A phenylalanine on a helix of the group 2 truncated hemoglobin GlbO, from Actinomycetota, lay at the heart of the site, where the CDR1 and CDR3 loops of a designed nanobody converged. All structures and outcomes here were computed, so every statement about binding is a prediction from a modelled interface.

Target sequence: MPSDPNSFYDAVGGADTFHRIVSRFYEQVADDEILRPLYPDDDMEGAETRLRMFLEQYWGGPRTYSDQRGHPRLRMRHNPFRIGPLERDAWLRCMHTAVAEIDGSTLDDEHRKALLDYLEMAAQSMMNSPF

Starting nanobody: EVQLVESGGGLVQAGGSLRLSCAASGFLSMPHQTTWYRQAPGKEREWVAAIRFGNGTNYADSVKGRFTISRDNSKNTVYLQMNSLKPEDTAVYYCNVWQLKFFNDPSYYWGQGTQVTVSS

A model of the two together, with the target as the first chain:
Amino acid sequence: MPSDPNSFYDAVGGADTFHRIVSRFYEQVADDEILRPLYPDDDMEGAETRLRMFLEQYWGGPRTYSDQRGHPRLRMRHNPFRIGPLERDAWLRCMHTAVAEIDGSTLDDEHRKALLDYLEMAAQSMMNSPF
Amino acid sequence: EVQLVESGGGLVQAGGSLRLSCAASGFLSMPHQTTWYRQAPGKEREWVAAIRFGNGTNYADSVKGRFTISRDNSKNTVYLQMNSLKPEDTAVYYCNVWQLKFFNDPSYYWGQGTQVTVSS
Repeated sequence: MPSDPNSFYDAVGGADTFHRIVSRFYEQVADDEILRPLYPDDDMEGAETRLRMFLEQYWGGPRTYSDQRGHPRLRMRHNPFRIGPLERDAWLRCMHTAVAEIDGSTLDDEHRKALLDYLEMAAQSMMNSPF
Repeated sequence: EVQLVESGGGLVQAGGSLRLSCAASGFLSMPHQTTWYRQAPGKEREWVAAIRFGNGTNYADSVKGRFTISRDNSKNTVYLQMNSLKPEDTAVYYCNVWQLKFFNDPSYYWGQGTQVTVSS
């Protein structure tokens, strides 16, 4: 399974770091009154895995997810939820908390900023309502 | 609905150039990553190049220095400029787009592909 050994992914601790971030994110979602209703009760483990693999691949990790997915486009339910600034902020709060738990020897200031900048852009890009 | 249309393929002599386009429509927001893959007859699909939202780019070793991926946000189109083409670059080239559709469920879309043939 190829990855770029000089990638961002490898520089920040690879799979272990992304597992820690995403796992901690979903622990918070479970107790978050704003986010919890947006996530399926019967597929939280799947949601966690898909987000982790997405982030790993985005940052230069293994491309197994894209290479192996035969039907990436239509296995979903359409998202019926309104996603506004309240949901964006809750998502970012959970992500910021999760990323903050990774110490600086693993995620230095430069890489931490790059990761957080992407997460902010991603949260903005997922909004479908101004309120 | 979401559509990806590749174009720009064709027949070219070795050493020549082509520019492929991947035009995306129907997306709610900018794609988070656009990737070019290629598949030669009888071979596995091979990752070629990717461009991320912040314009970060990555290339397969086999194309570094010869291919350039770029994006025109006003047209929602990603380009693959292919220079110094070799017969080994002969393949069907596919674009793939992915993004988070909502906070935890990424979506992936594939185009139908465009043929590139490099004659020696």

That phenylalanine was target F54, and binder H32, W98, L100 and P106 rested against it. Numbering runs sequentially along each chain, with no antibody scheme. Each mutant was made from, and compared with, the working design, the best nanobody up to that point.

## Mutant 1: positions 98 and 105

The changes were W to L at position 98 and D to E at position 105, both in CDR3. W98 had touched target F54 and Q57, and D105 had formed a salt bridge with target R50. Predicted affinity increased, and this became the working design. Both replacements kept those contacts while the pose shifted. The smaller leucine or longer glutamate may have allowed a better seating.

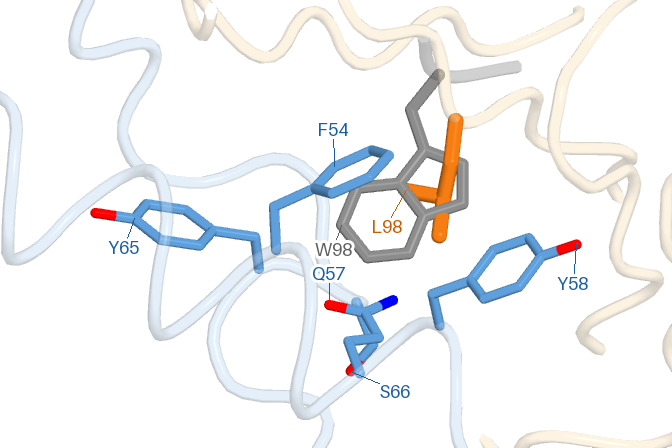
W to L at position 98, with the old side chain gray, the new one orange, and target residues including F54 and Q57 blue. Each close-up shows one of several predicted models, with close polar atoms joined by dashes; the description keeps to bonds found in a majority of the models.

## Mutant 2: positions 53 and 104

F to Y at position 53, in CDR2, accompanied N to L at position 104, in CDR3. F53 had touched target Y118 and M121, while N104 had hydrogen-bonded to target Y26, Y39 and W91. The result was a predicted loss. No reliable pose emerged. Leucine's side chain cannot form hydrogen bonds, but either change could have been responsible.

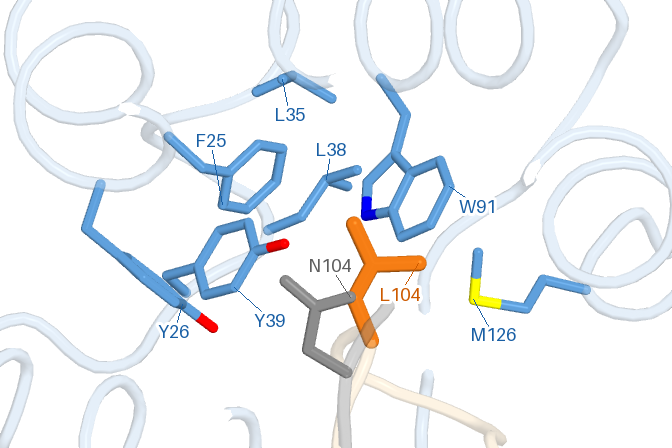
N to L at position 104, with target Y26, Y39 and W91.

## Mutant 3: positions 32 and 105

This mutant combined H to Y at position 32, in CDR1, with E to L at position 105. H32 had hydrogen-bonded to target Y118 and S125, and E105 had paired with target R50. Predicted affinity decreased sharply, and the nanobody's placement was uncertain. Crowding by the larger ring and removal of the charge were both plausible causes.

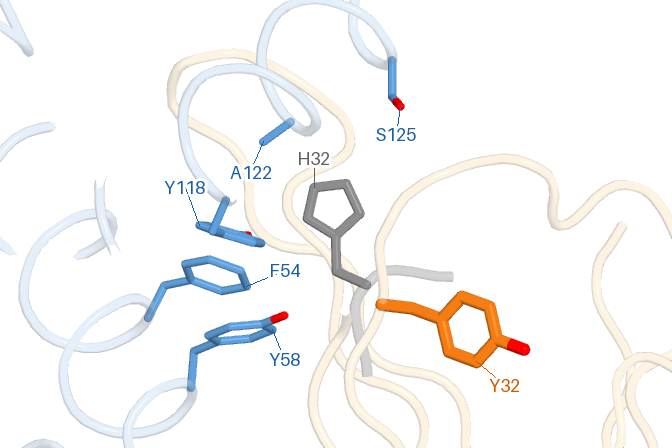
H to Y at position 32, with target Y58, Y118 and S125.

## Mutant 4: positions 100 and 106

CDR3 received L to T at position 100 and P to A at position 106. L100 had lain against target L51, F54 and M126, and P106 against target R50 and F54. A large predicted loss followed, with no dependable structure. The smaller side chains may have covered F54 poorly, and alanine may have loosened the loop.

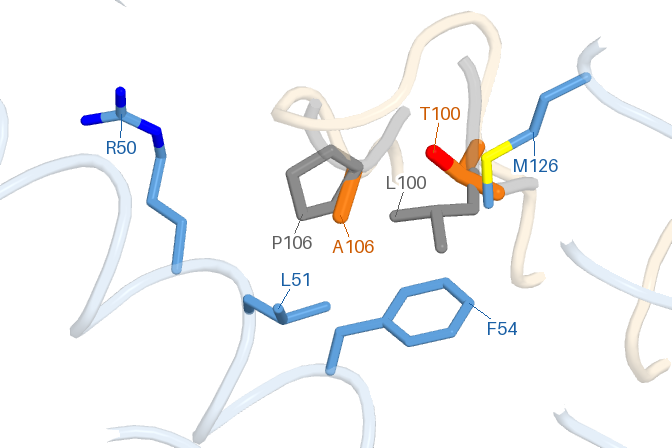
L to T at position 100 and P to A at position 106, with target L51 and F54.

## Mutant 5: position 105

The single change was E to P at position 105, replacing the salt-bridge partner of target R50. Predicted affinity decreased greatly, and the complex could not be modelled with confidence. Proline probably left R50 without a countercharge, although its ring could also have distorted the backbone.

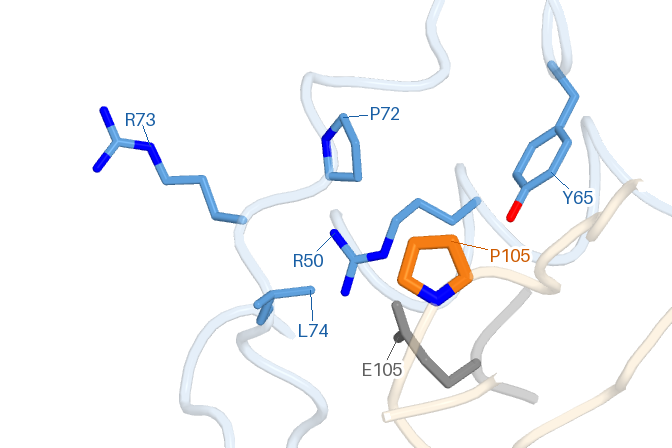
E to P at position 105, with target R50 and Y65.

## Mutant 6: positions 99 and 101

Q to Y at position 99 came with K to Y at position 101. In CDR3, Q99 had only grazed target F54, and K101 had no consistent partner. The predicted loss was large. No trustworthy pose was found, and the sparse original contacts did not explain the result.

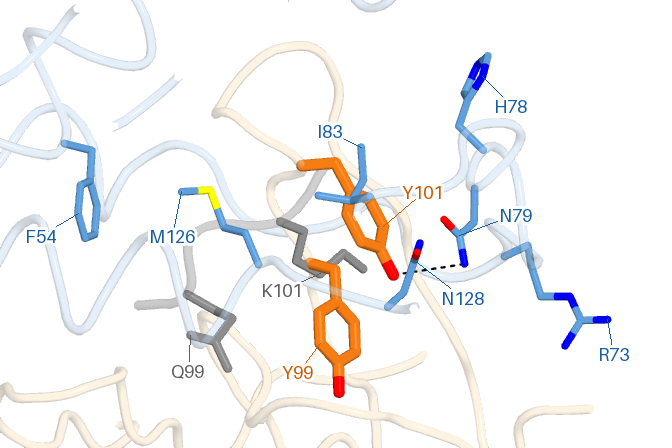
Q to Y at position 99 and K to Y at position 101, with target F54 and M126.

## Mutant 7: position 102

F to R at position 102 replaced a CDR3 ring that had rested on target M76. It brought a predicted gain and was carried forward. In a shifted pose, R102 hydrogen-bonded to the backbone of target R77 and touched target N79. A long hydrogen-bond donor probably suited this target loop, since backbone carbonyls in loops are often free to accept a partner.

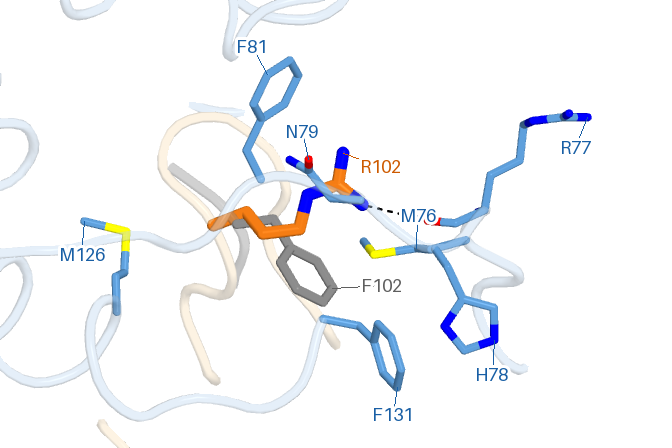
F to R at position 102, with target M76, R77 and N79.

## Mutant 8: position 108

The change was Y to R at position 108, where the CDR3 tyrosine had touched target Y65 and S66. Predicted affinity decreased, even though R108 formed hydrogen bonds to the backbone of target Y65, Q68 and R69. Placing a positive charge near R69 may have cost more than those bonds returned.

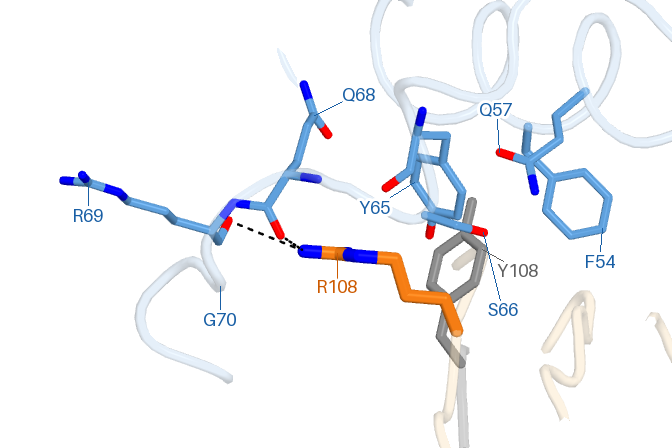
Y to R at position 108, with target Y65, Q68 and R69.

## Mutant 9: position 33

Q to L at position 33 replaced a CDR1 glutamine that had touched target Y58 and hydrogen-bonded to its backbone. Predicted affinity increased, and L33 joined the working design. It lay against target Q57 and Y58, while binder H32 gained contact with Y58 and the backbone of binder F53 hydrogen-bonded to it. Closer packing around this tyrosine apparently outweighed the lost bond.

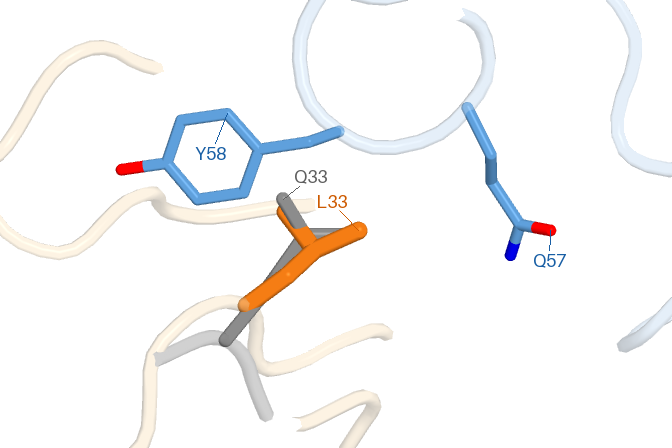
Q to L at position 33, with target Q57 and Y58.

## Mutant 10: position 99

Q to R at position 99 altered a residue that had only brushed target F54 and S125. The outcome was a predicted loss. R99 likewise made little contact, and packing elsewhere was both gained and lost, leaving no clear explanation.

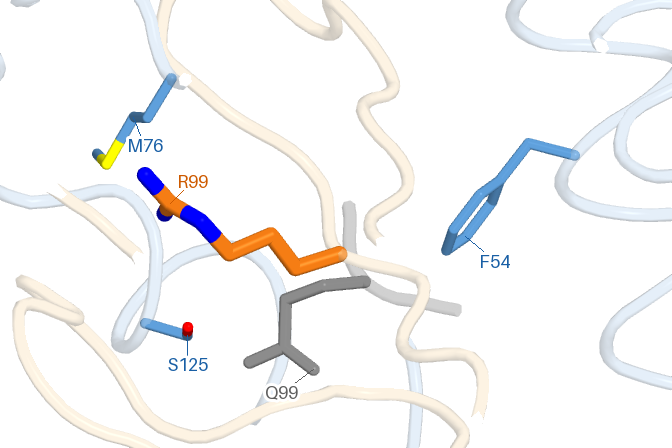
Q to R at position 99, with target F54, M76 and S125.

## Mutant 11: positions 52 and 101

R to Y at position 52, in CDR2, was paired with K to Y at position 101. R52 had lain against target Y58 and W59, while K101 had skimmed target M126 and S129. Predicted affinity decreased. Y52 kept only Y58, Y101 reached target M76, and binder S29 lost its hydrogen bond to target S125 as the pose moved. That rearrangement may have outweighed the added packing.

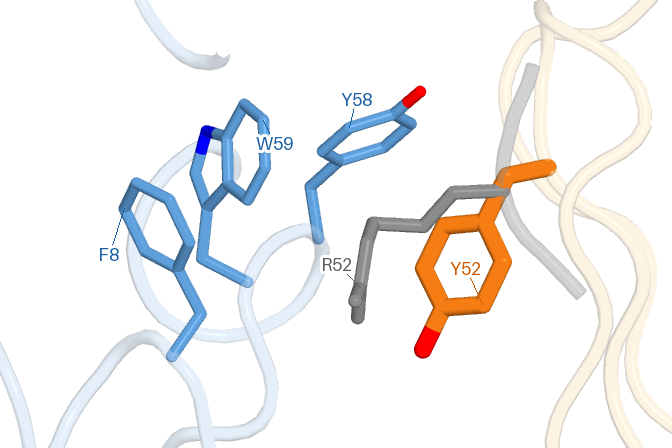
R to Y at position 52, with target F8, Y58 and W59.

## Mutant 12: positions 33 and 103

The changes were L to T at position 33 and, in CDR3, F to N at position 103. L33 had touched target Q57 and Y58, and F103 target L38, N79 and I83. A large predicted loss resulted. T33 scarcely reached Y58, while N103 hydrogen-bonded to the L38 backbone but no longer met I83. Reduced nonpolar packing at either position was a likely cause.

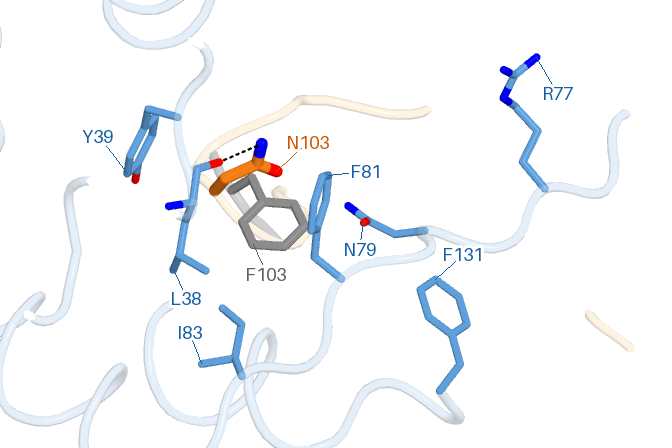
F to N at position 103, with target L38, Y39 and I83.

## Mutant 13: position 33

L to F at position 33 exchanged the leucine beside target Q57 and Y58 for an aromatic residue. Predicted affinity decreased. F33 touched only Y58, and binder H32 lost its own contact with that tyrosine. Shape therefore seemed to matter here as well as hydrophobicity.

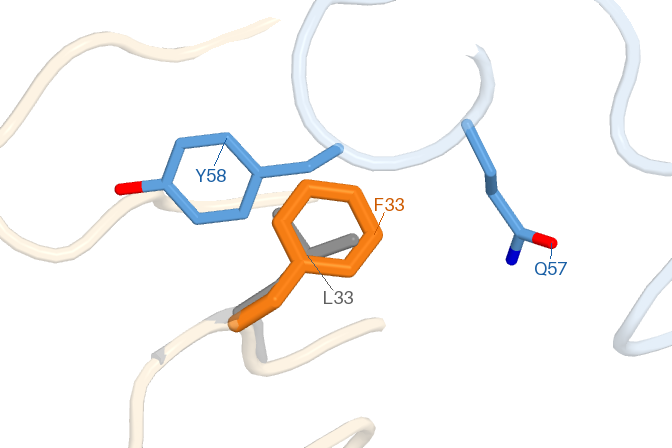
L to F at position 33, with target Q57 and Y58.

## Mutant 14: positions 100 and 108

L to I at position 100 accompanied Y to S at position 108. L100 had touched target L51 and F54, while Y108 by now lay against target H71 and hydrogen-bonded to its backbone. Predicted affinity decreased steeply. I100 traded L51 for target M126, and S108 hardly reached the target. Altered branching or serine's short reach could each have contributed.

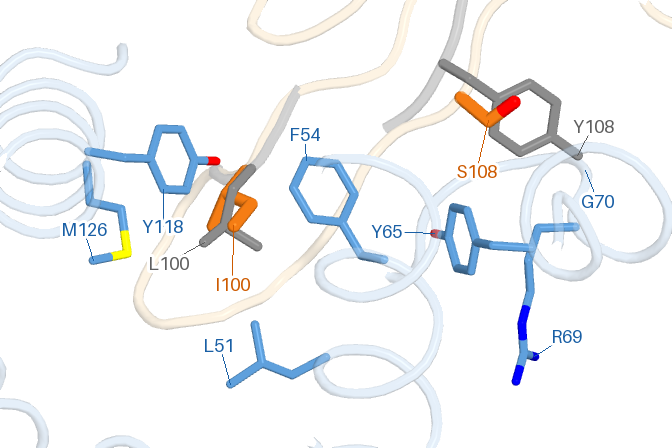
L to I at position 100 and Y to S at position 108, with target L51, F54 and Y65.

## Mutant 15: positions 104 and 108

N to D at position 104 came with Y to E at position 108. N104 had hydrogen-bonded to target Y26, Y39 and W91, and Y108 to the target H71 backbone. The pair gave a predicted gain and was kept. D104 took over the salt bridge to target R50 from binder E105, despite sitting near the like charge of target D43. E108 formed a salt bridge with target R69 and a hydrogen bond with target S66. Charge complementarity probably helped, though neither change was tested alone.

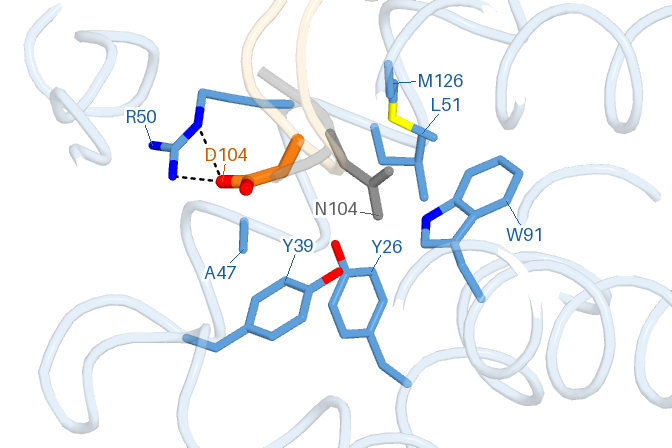
N to D at position 104, with target Y39, A47 and R50.

## The resulting design

Mutant 15 was the best design overall, with a large predicted gain over the start. It carried the new residues L33, L98, R102, D104, E105 and E108.

Final nanobody: EVQLVESGGGLVQAGGSLRLSCAASGFLSMPHLTTWYRQAPGKEREWVAAIRFGNGTNYADSVKGRFTISRDNSKNTVYLQMNSLKPEDTAVYYCNVLQLKRFDEPSEYWGQGTQVTVSS

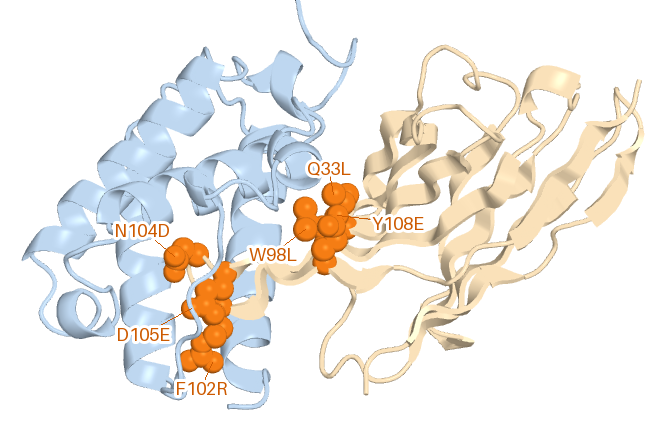
The whole final complex, with the target pale blue, the binder pale orange, and side chains that differ from the start as orange spheres.

The predictions favored a nonpolar core, with binder L98, L100 and P106 around target F54, and the ring of binder F103 among target L38, Y39, I83 and W91. Beside target Y58 they preferred leucine at binder position 33 to glutamine or phenylalanine. Around this core they favored matched polar groups: binder S29 and H32 hydrogen-bonding to target S125, R102 reaching the target's loop backbone, and acidic side chains at 104 and 108 facing target R50 and R69.

They disfavored arginine at binder positions 99 and 108, and leaving target R50 without an acidic partner. Mutants with small polar residues at 100 or 103, or tyrosine at 32, 52, 53, 99 or 101, also showed predicted losses, although those changes were only tried in pairs.